A tryptophan sits on a loop of uroporphyrin-III C-methyltransferase from Burkholderiales, with a second tryptophan, leucines and several positively charged side chains nearby. This patch is the target of a 63-residue minibinder.

Target sequence: MPHAKRKSLKIFVKRAYEDATPEDGYRVLVDRLWPRGRSKEILALGQWARDLAPSAALRKWFGHTPTRWEAFQRRYRLELDAQEQQQRMRSLLADAKGQPITLVYGAKDEEHNQAIVLRDVLSHLSEE

Starting binder: SQELLDLQYRASQEIRLAFYRRKIGPPATEAEVAAFQEKYGEKYEDEYEDELEVEIVRWLAAQ

Predicted structure:
């Protein structure tokens, strides 16, 4: 039985301080502040999704502290479970119009940041 | 939309300019602010991130 397969959606993460490339597709900033020193032209964003970033309280508690990474992931996933956040994530996926998505973030720690968690959550959501 | 991104970018620039002018002192130029921000911005913005965000949101709401 031929069902049209859903296209595999590719979601990437990239620091705001690395060059944008066409392969990045729909670029979405997921920080609460615009990255210092990066112009609108250089960032080449489709969207600034400030409201999907971790809450101020969670971000401040995490403080880029690696020993808190596991707990940060759990708490941020709980924040993303809220109905409003689920709606925002679905809207983001729709806004991409089938392009790859690149989540843009400013943090220096490329292994322990919110964009990694959001990538996983969005990837799962896109497959539902 | 690109129009919303333009506004959000302008808010960020205006609020940072005002913040760093308070740190340097008037009549700091945009170039002087940029130089100060490059040298000290990581420390100041880590410390004052919530304040900067609140001011950006207020700026946007006033438009």
């Amino acid at each position: 039985m031929p069902h049209a397969k859903r296209k595999s959606l590719k979601i990437f993460v990239k620091r705001a301080y690395e060059d944008a490339t066409p392969e990045d597709g729909y670029r979405v900033l997921v920080d609460r502040l615009w990255p210092r020193g990066r112009s609108k032209e250089i960032l080449a964003l489709g969207q600034w999704a400030r409201d999907l970033a971790p809450s101020a309280a969670l971000r401040k508690w995490f403080g880029h502290t690696p020993t808190r990474w596991e707990a940060f992931q759990r708490r941020y996933r709980l924040e993303l479970d809220a109905q409003e956040q689920q709606q925002r994530m679905r809207s983001l996926l729709a806004d991409a119009k089938g392009q790859p998505i690149t989540l843009v973030y400013g943090a220096k720690d490329e292994e322990h940041n919110q964009a990694i968690v959001l990538r996983d959550v969005l990837s799962h959501l896109s497959e539902e | 939309s690109q129009e919303l991104l333009d506004l959000q970018y302008r808010a960020s620039q205006e609020i940072r300019l005002a913040f760093y002018r308070r740190k340097i002192g008037p009549p700091a130029t945009e170039a002087e602010v940029a130089a100060f921000q490059e040298k000290y911005g990581e420390k100041y913005e880590d410390e004052y991130e919530d304040e900067l965000e609140v001011e950006i949101v207020r700026w946007l709401a006033a438009q």

Every structure and every effect on binding here comes from computation rather than experiment.

At the start, the binder's first helix lies against target Trp34 and Trp48, while its second offers acidic side chains to arginines and lysines. Each design makes swaps in the best binder so far, called the reference.

## Leu5→Trp and Gln8→Trp

In the first helix, Leu5 rests on the target stretch from Leu45 to Trp48, and Gln8 on Trp48. Swapping both leaves predicted binding about the same. Both new rings reach target Trp34, but binder Gln2 loses its hydrogen bonds, perhaps cancelling the gain.

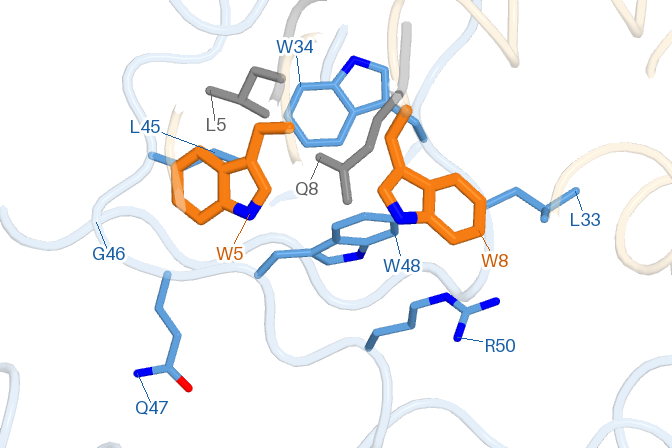
Leu5→Trp and Gln8→Trp near target Trp34 and Trp48, with old side chains gray, new ones orange and target residues blue. Here and below, any dashes link polar atoms that lie close in one sampled model; the description keeps to bonds found in a majority of the models.

## Asp50→Ser

Asp50, in the second helix, forms a salt bridge with target Lys60. Serine makes little difference to modelled binding. It only grazes target Ala56, suggesting that the bridge is dispensable.

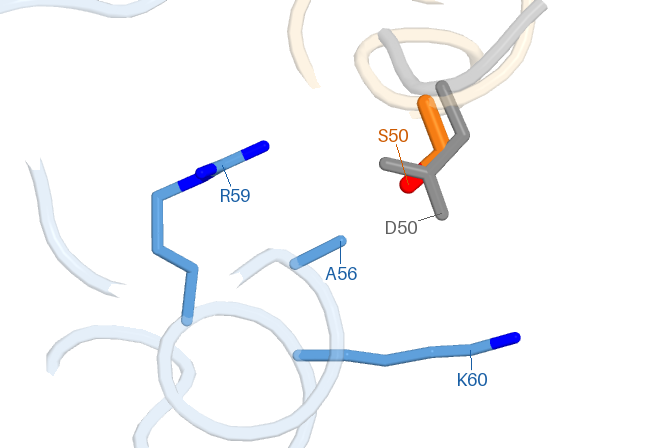
Asp50→Ser beside target Ala56, Arg59 and Lys60.

## Ser12→Met

Ser12 touches target Trp34 from the first helix. Methionine is predicted to boost binding, and this design becomes the reference. The longer, flexible side chain meets target Leu33, Trp34 and Trp48, probably covering nonpolar surface that serine leaves open.

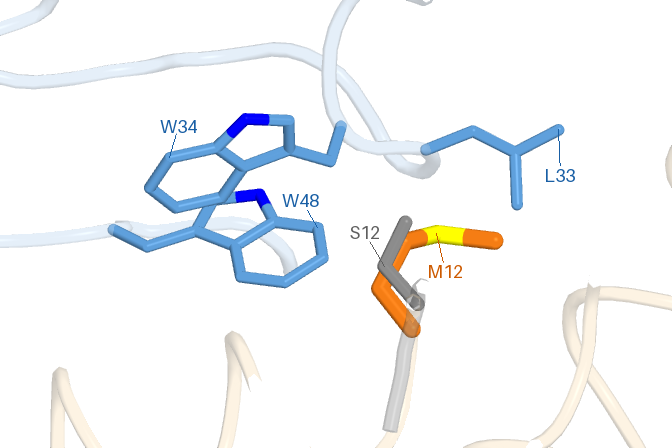
Ser12→Met with target Leu33, Trp34 and Trp48.

## Glu3→Lys and Met12→Ser

Glu3, early in the first helix, has no lasting target contact, whereas Met12 touches that hydrophobic trio. Together the swaps are predicted to diminish binding. Lys3 finds no partner and Ser12 keeps only target Trp48. Lost packing is a plausible cause, though this design cannot separate the two swaps.

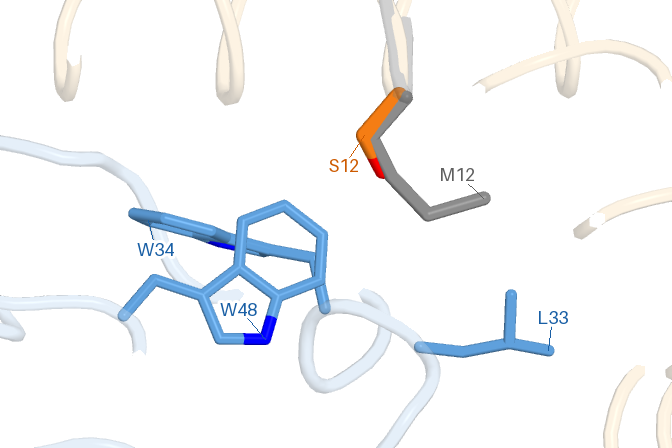
Met12→Ser facing target Leu33, Trp34 and Trp48.

## Leu52→Phe

Leu52 leans on target Leu33 from the second helix. With phenylalanine, computed binding holds steady, so leucine stays. The ring touches the same residue and gains no other partner.

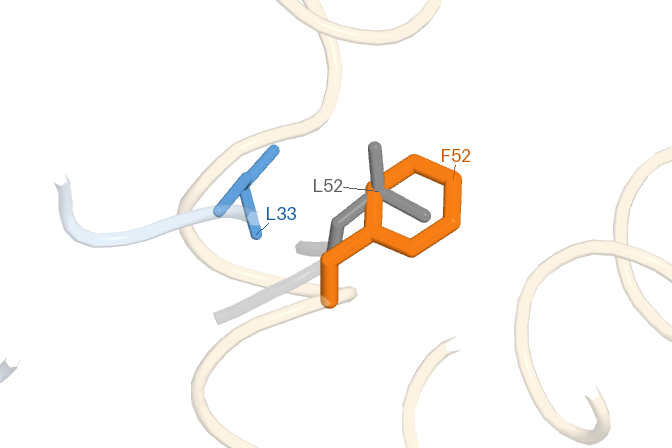
Leu52→Phe next to target Leu33.

## Glu42→Arg

Glu42, in the second helix, pairs with target Lys108. Reversing its charge leaves predicted binding essentially unchanged. Arg42 sits near the like charges of target Arg36 and Lys108, a repulsion that solvent may soften.

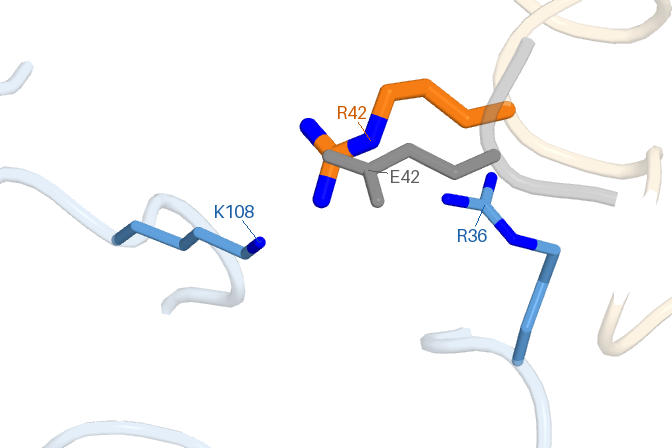
Glu42→Arg near target Arg36 and Lys108.

## Met12→Ser and Tyr48→Phe

Met12 spans target Leu33, Trp34 and Trp48, while the binder's Tyr48, in the second helix, has no consistent partner. This pair is expected to diminish binding. Phe48 makes no lasting contact either, and Ser12 again retains only target Trp48, which casts suspicion on position 12.

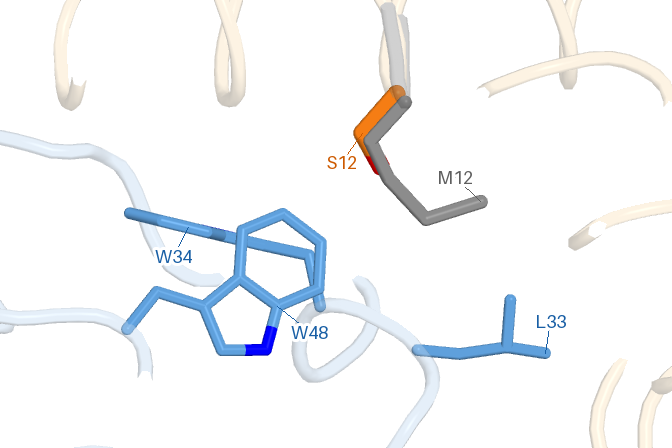
Met12→Ser alongside target Leu33, Trp34 and Trp48.

## Pro27→Gly

Pro27 lies in a binder loop, away from the target. Glycine is predicted to boost binding and is carried forward with Met12. It also stays clear of the target, so contacts do not explain the gain. A more flexible loop might help the helices settle.

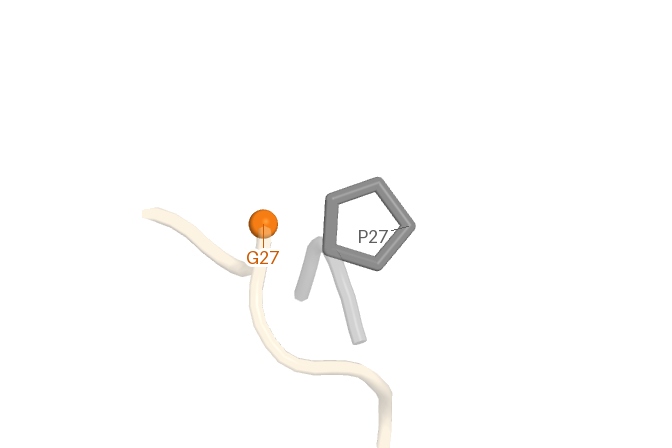
Pro27→Gly, with no target residue near enough to show.

## Met12→Ser

Met12, the contact with target Leu33 and both tryptophans, now changes alone. The modelled effect is to diminish binding. Serine merely brushes Trp34 and Trp48, supporting the idea that methionine's nonpolar reach matters in this reference.

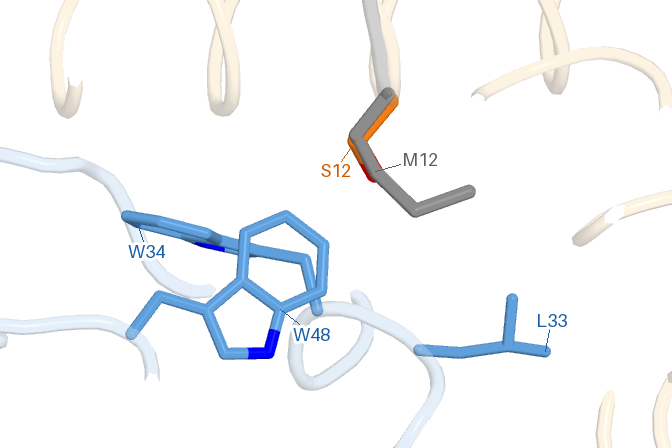
Met12→Ser and target Leu33, Trp34 and Trp48.

## Gln37→Phe

Gln37, in the second helix, lies against target Arg36. A ring here is predicted to diminish binding. Phe37 keeps the contact and adds a hydrogen bond through its backbone, but Arg36 loses its salt bridge to binder Glu45 and its packing with binder Arg16. That may be a poor trade.

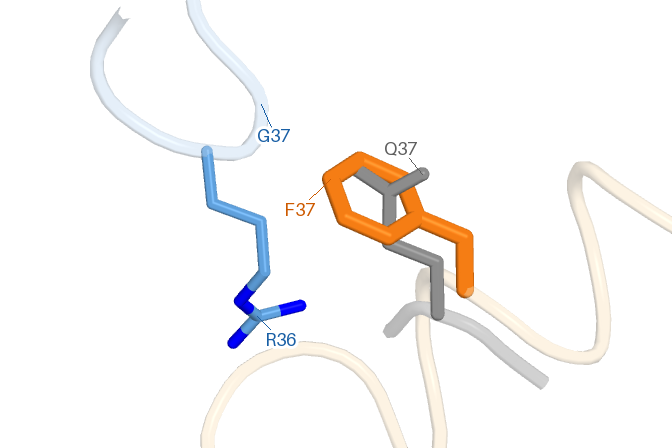
Gln37→Phe beside target Arg36 and Gly37.

## Leu52→Phe and Val57→Pro

In the second helix, Leu52 touches target Leu33 and Val57 skims target Arg50. The combination is predicted to boost binding, and both swaps join the reference.

Phe52 now reaches target Leu33, Trp48 and Arg50, while Pro57 has no stable contact. Binder Tyr48 gains a contact with target Leu33 as Met12 loses its own, and binder Asp46 and Glu53 gain salt bridges to target Arg59 and Arg50, respectively. Proline tends to disrupt helices and may reshape this one to the ring's advantage. Phe52 alone was neutral earlier and Pro57 is untested alone, so the credit belongs to the pair.

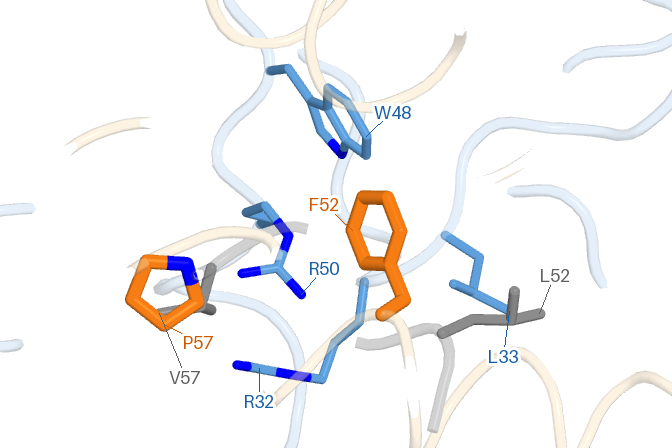
Leu52→Phe and Val57→Pro with target Arg32, Leu33, Trp48 and Arg50.

## Gln8→Tyr

In this reference, Gln8 both rests on target Trp48 and hydrogen-bonds to its backbone. Tyrosine is expected to diminish binding. It lies against target Trp48 and Arg50 but gives up the hydrogen bond, which extra packing apparently cannot replace.

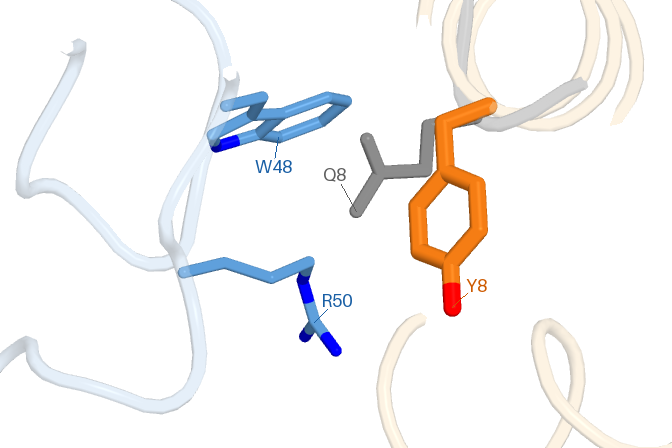
Gln8→Tyr near target Trp48 and Arg50.

## Tyr9→Val and Glu53→Arg

Tyr9, in the first helix, contacts target Trp34 and Lys40, and Glu53, in the second, forms salt bridges with target Arg32 and Arg50. Changing both diminishes predicted binding. Val9 keeps only Trp34, and Arg53 hardly meets Arg50. The smaller side chain, the positive charge facing arginines, or both could be responsible.

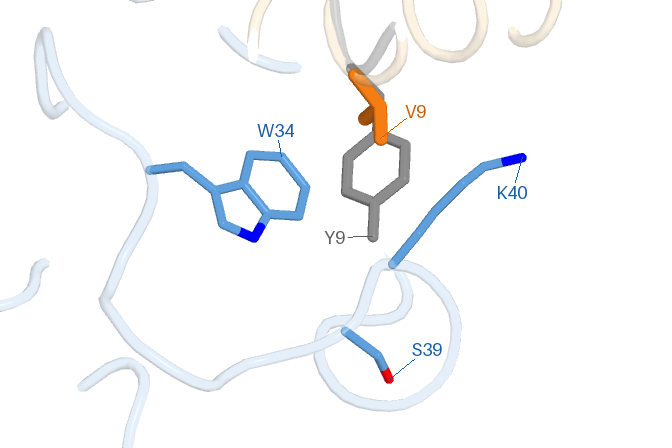
Tyr9→Val beside target Trp34, Ser39 and Lys40.

## Tyr48→Arg

The binder's Tyr48 now sits against target Leu33. Arginine is predicted to diminish binding sharply. It scarcely reaches Leu33, and binder Phe52 loses target Trp48 and Arg50. The tyrosine ring probably both covers the leucine and supports its neighbor one helical turn away.

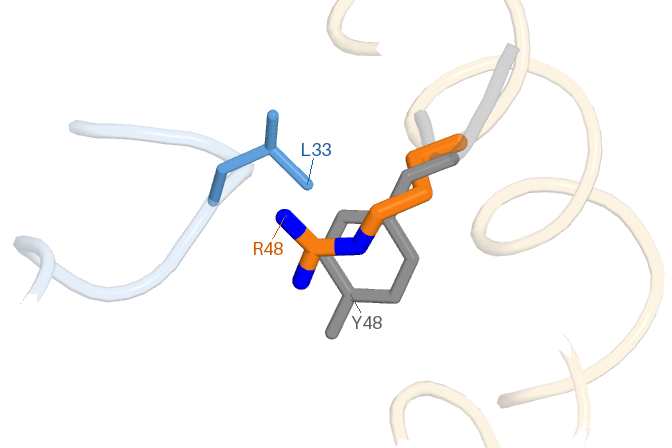
Tyr48→Arg next to target Leu33.

## Ile56→Leu

Ile56, late in the second helix, presses on target Arg50. Computed binding is much the same with leucine, and isoleucine stays. The similarly sized side chain preserves the contact, plausibly along the arginine's nonpolar stem.

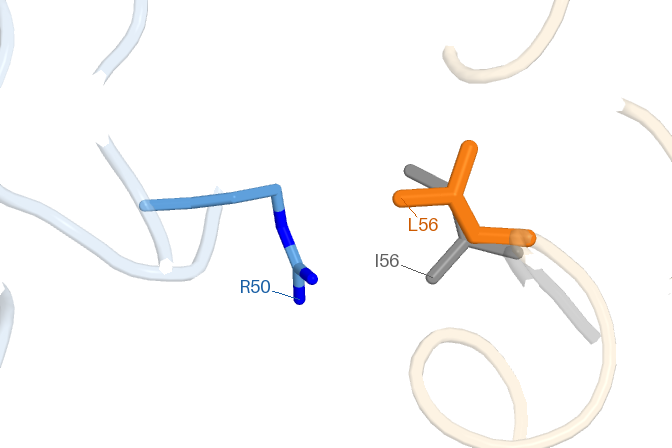
Ile56→Leu beside target Arg50.

## Leu5→Phe and Gln8→Phe

Leu5 now touches target Trp34 and Leu45, and Gln8 holds the backbone of target Trp48. Two phenylalanines are predicted to diminish binding greatly. Phe5 touches more residues, but the hydrogen bonds from binder positions 2 and 8 to the target backbone vanish, as does binder Phe52's contact with Trp48. The earlier tryptophan pair may have been tolerated because that reference had neither the Gln8 bond nor Phe52 to lose.

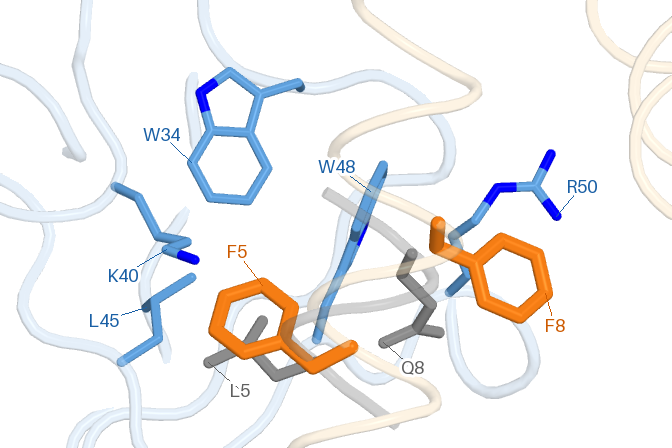
Leu5→Phe and Gln8→Phe among target Trp34, Lys40, Leu45 and Trp48.

## Ile56→Val

This swap trims one carbon from Ile56, which rests on target Arg50. Modelled binding is diminished by a large margin. Valine makes no lasting target contact, and since leucine was tolerated, reach seems to be what counts.

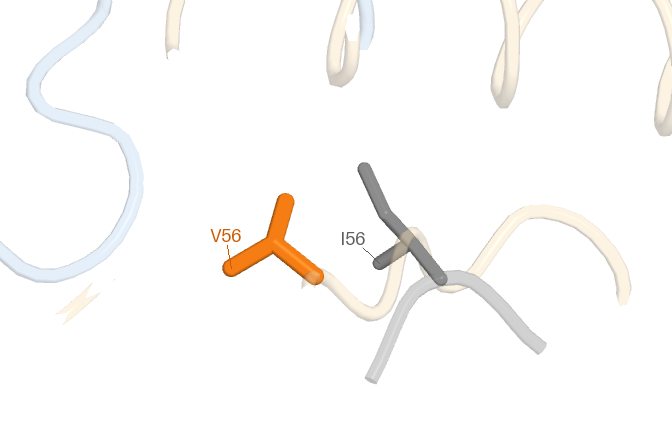
Ile56→Val, with no target residue close enough to draw.

## Asp50→Glu

The binder's Asp50 still pairs with target Lys60. Lengthening it has no appreciable effect on predicted binding. Glutamate keeps the salt bridge, and together with the serine result this suggests a permissive position.

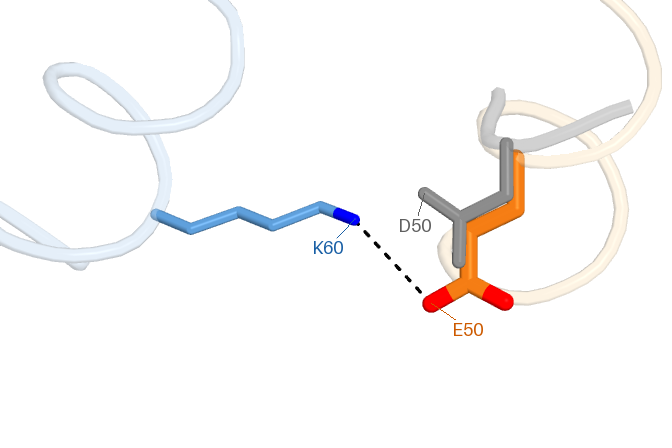
Asp50→Glu facing target Lys60.

## Met12→Ser and Leu60→Phe

Met12 now touches only target Trp34 and Trp48, and Leu60, near the binder's end, has no regular partner. Predicted binding stays about level, so the reference stands. Ser12 keeps Trp48, while Phe60 makes no stable contact. Methionine may matter less now that it no longer covers target Leu33, or Phe60 may compensate indirectly. The contacts do not settle it.

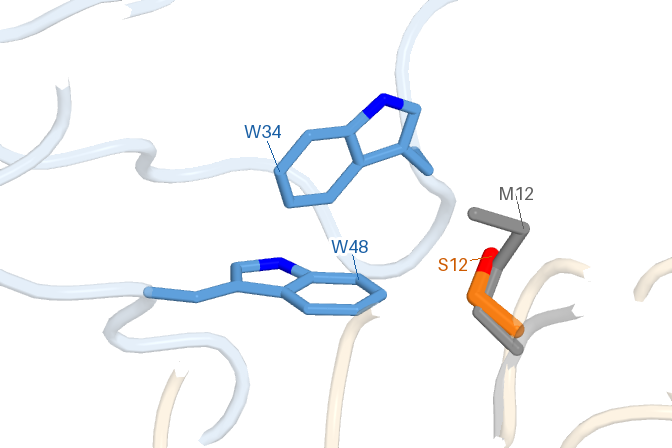
Met12→Ser near target Trp34 and Trp48.

## What this target wants

The best design carries Ser12→Met, Pro27→Gly, Leu52→Phe and Val57→Pro. Together they are predicted to boost binding greatly over the start, with a confidently modelled interface.

Final binder: SQELLDLQYRAMQEIRLAFYRRKIGPGATEAEVAAFQEKYGEKYEDEYEDEFEVEIPRWLAAQ

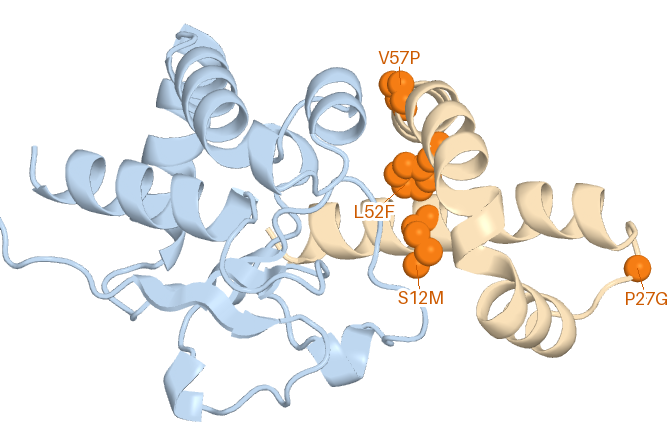
The final complex, with the target pale blue, the binder pale orange and the side chains changed from the start as orange spheres.

The predictions favor nonpolar cover for target Leu33, Trp34 and Trp48. The binder's first helix supplies Leu5, Tyr9 and Met12, with methionine's advantage clearest while it also reaches Leu33. Its second helix supplies the rings of Tyr48 and Phe52, the latter favored together with Pro57. Glycine is preferred to proline at loop position 27, for reasons the contacts do not reveal.

Around that core, the models favor glutamine at binder position 8 to hydrogen-bond to the target backbone, and isoleucine or leucine at 56 to reach target Arg50. Binder Glu53 complements target Arg32 and Arg50, though its contribution is never isolated, while the charges at binder positions 42 and 50 look negotiable.

In the final setting, the predictions argue against valine at 56, arginine at 48, tyrosine at 8, paired phenylalanines at 5 and 8, and valine at 9 combined with arginine at 53. Phenylalanine at 37 was disfavored earlier. Extra bulk seems a poor bargain when it displaces hydrogen bonds or salt bridges around the hydrophobic patch.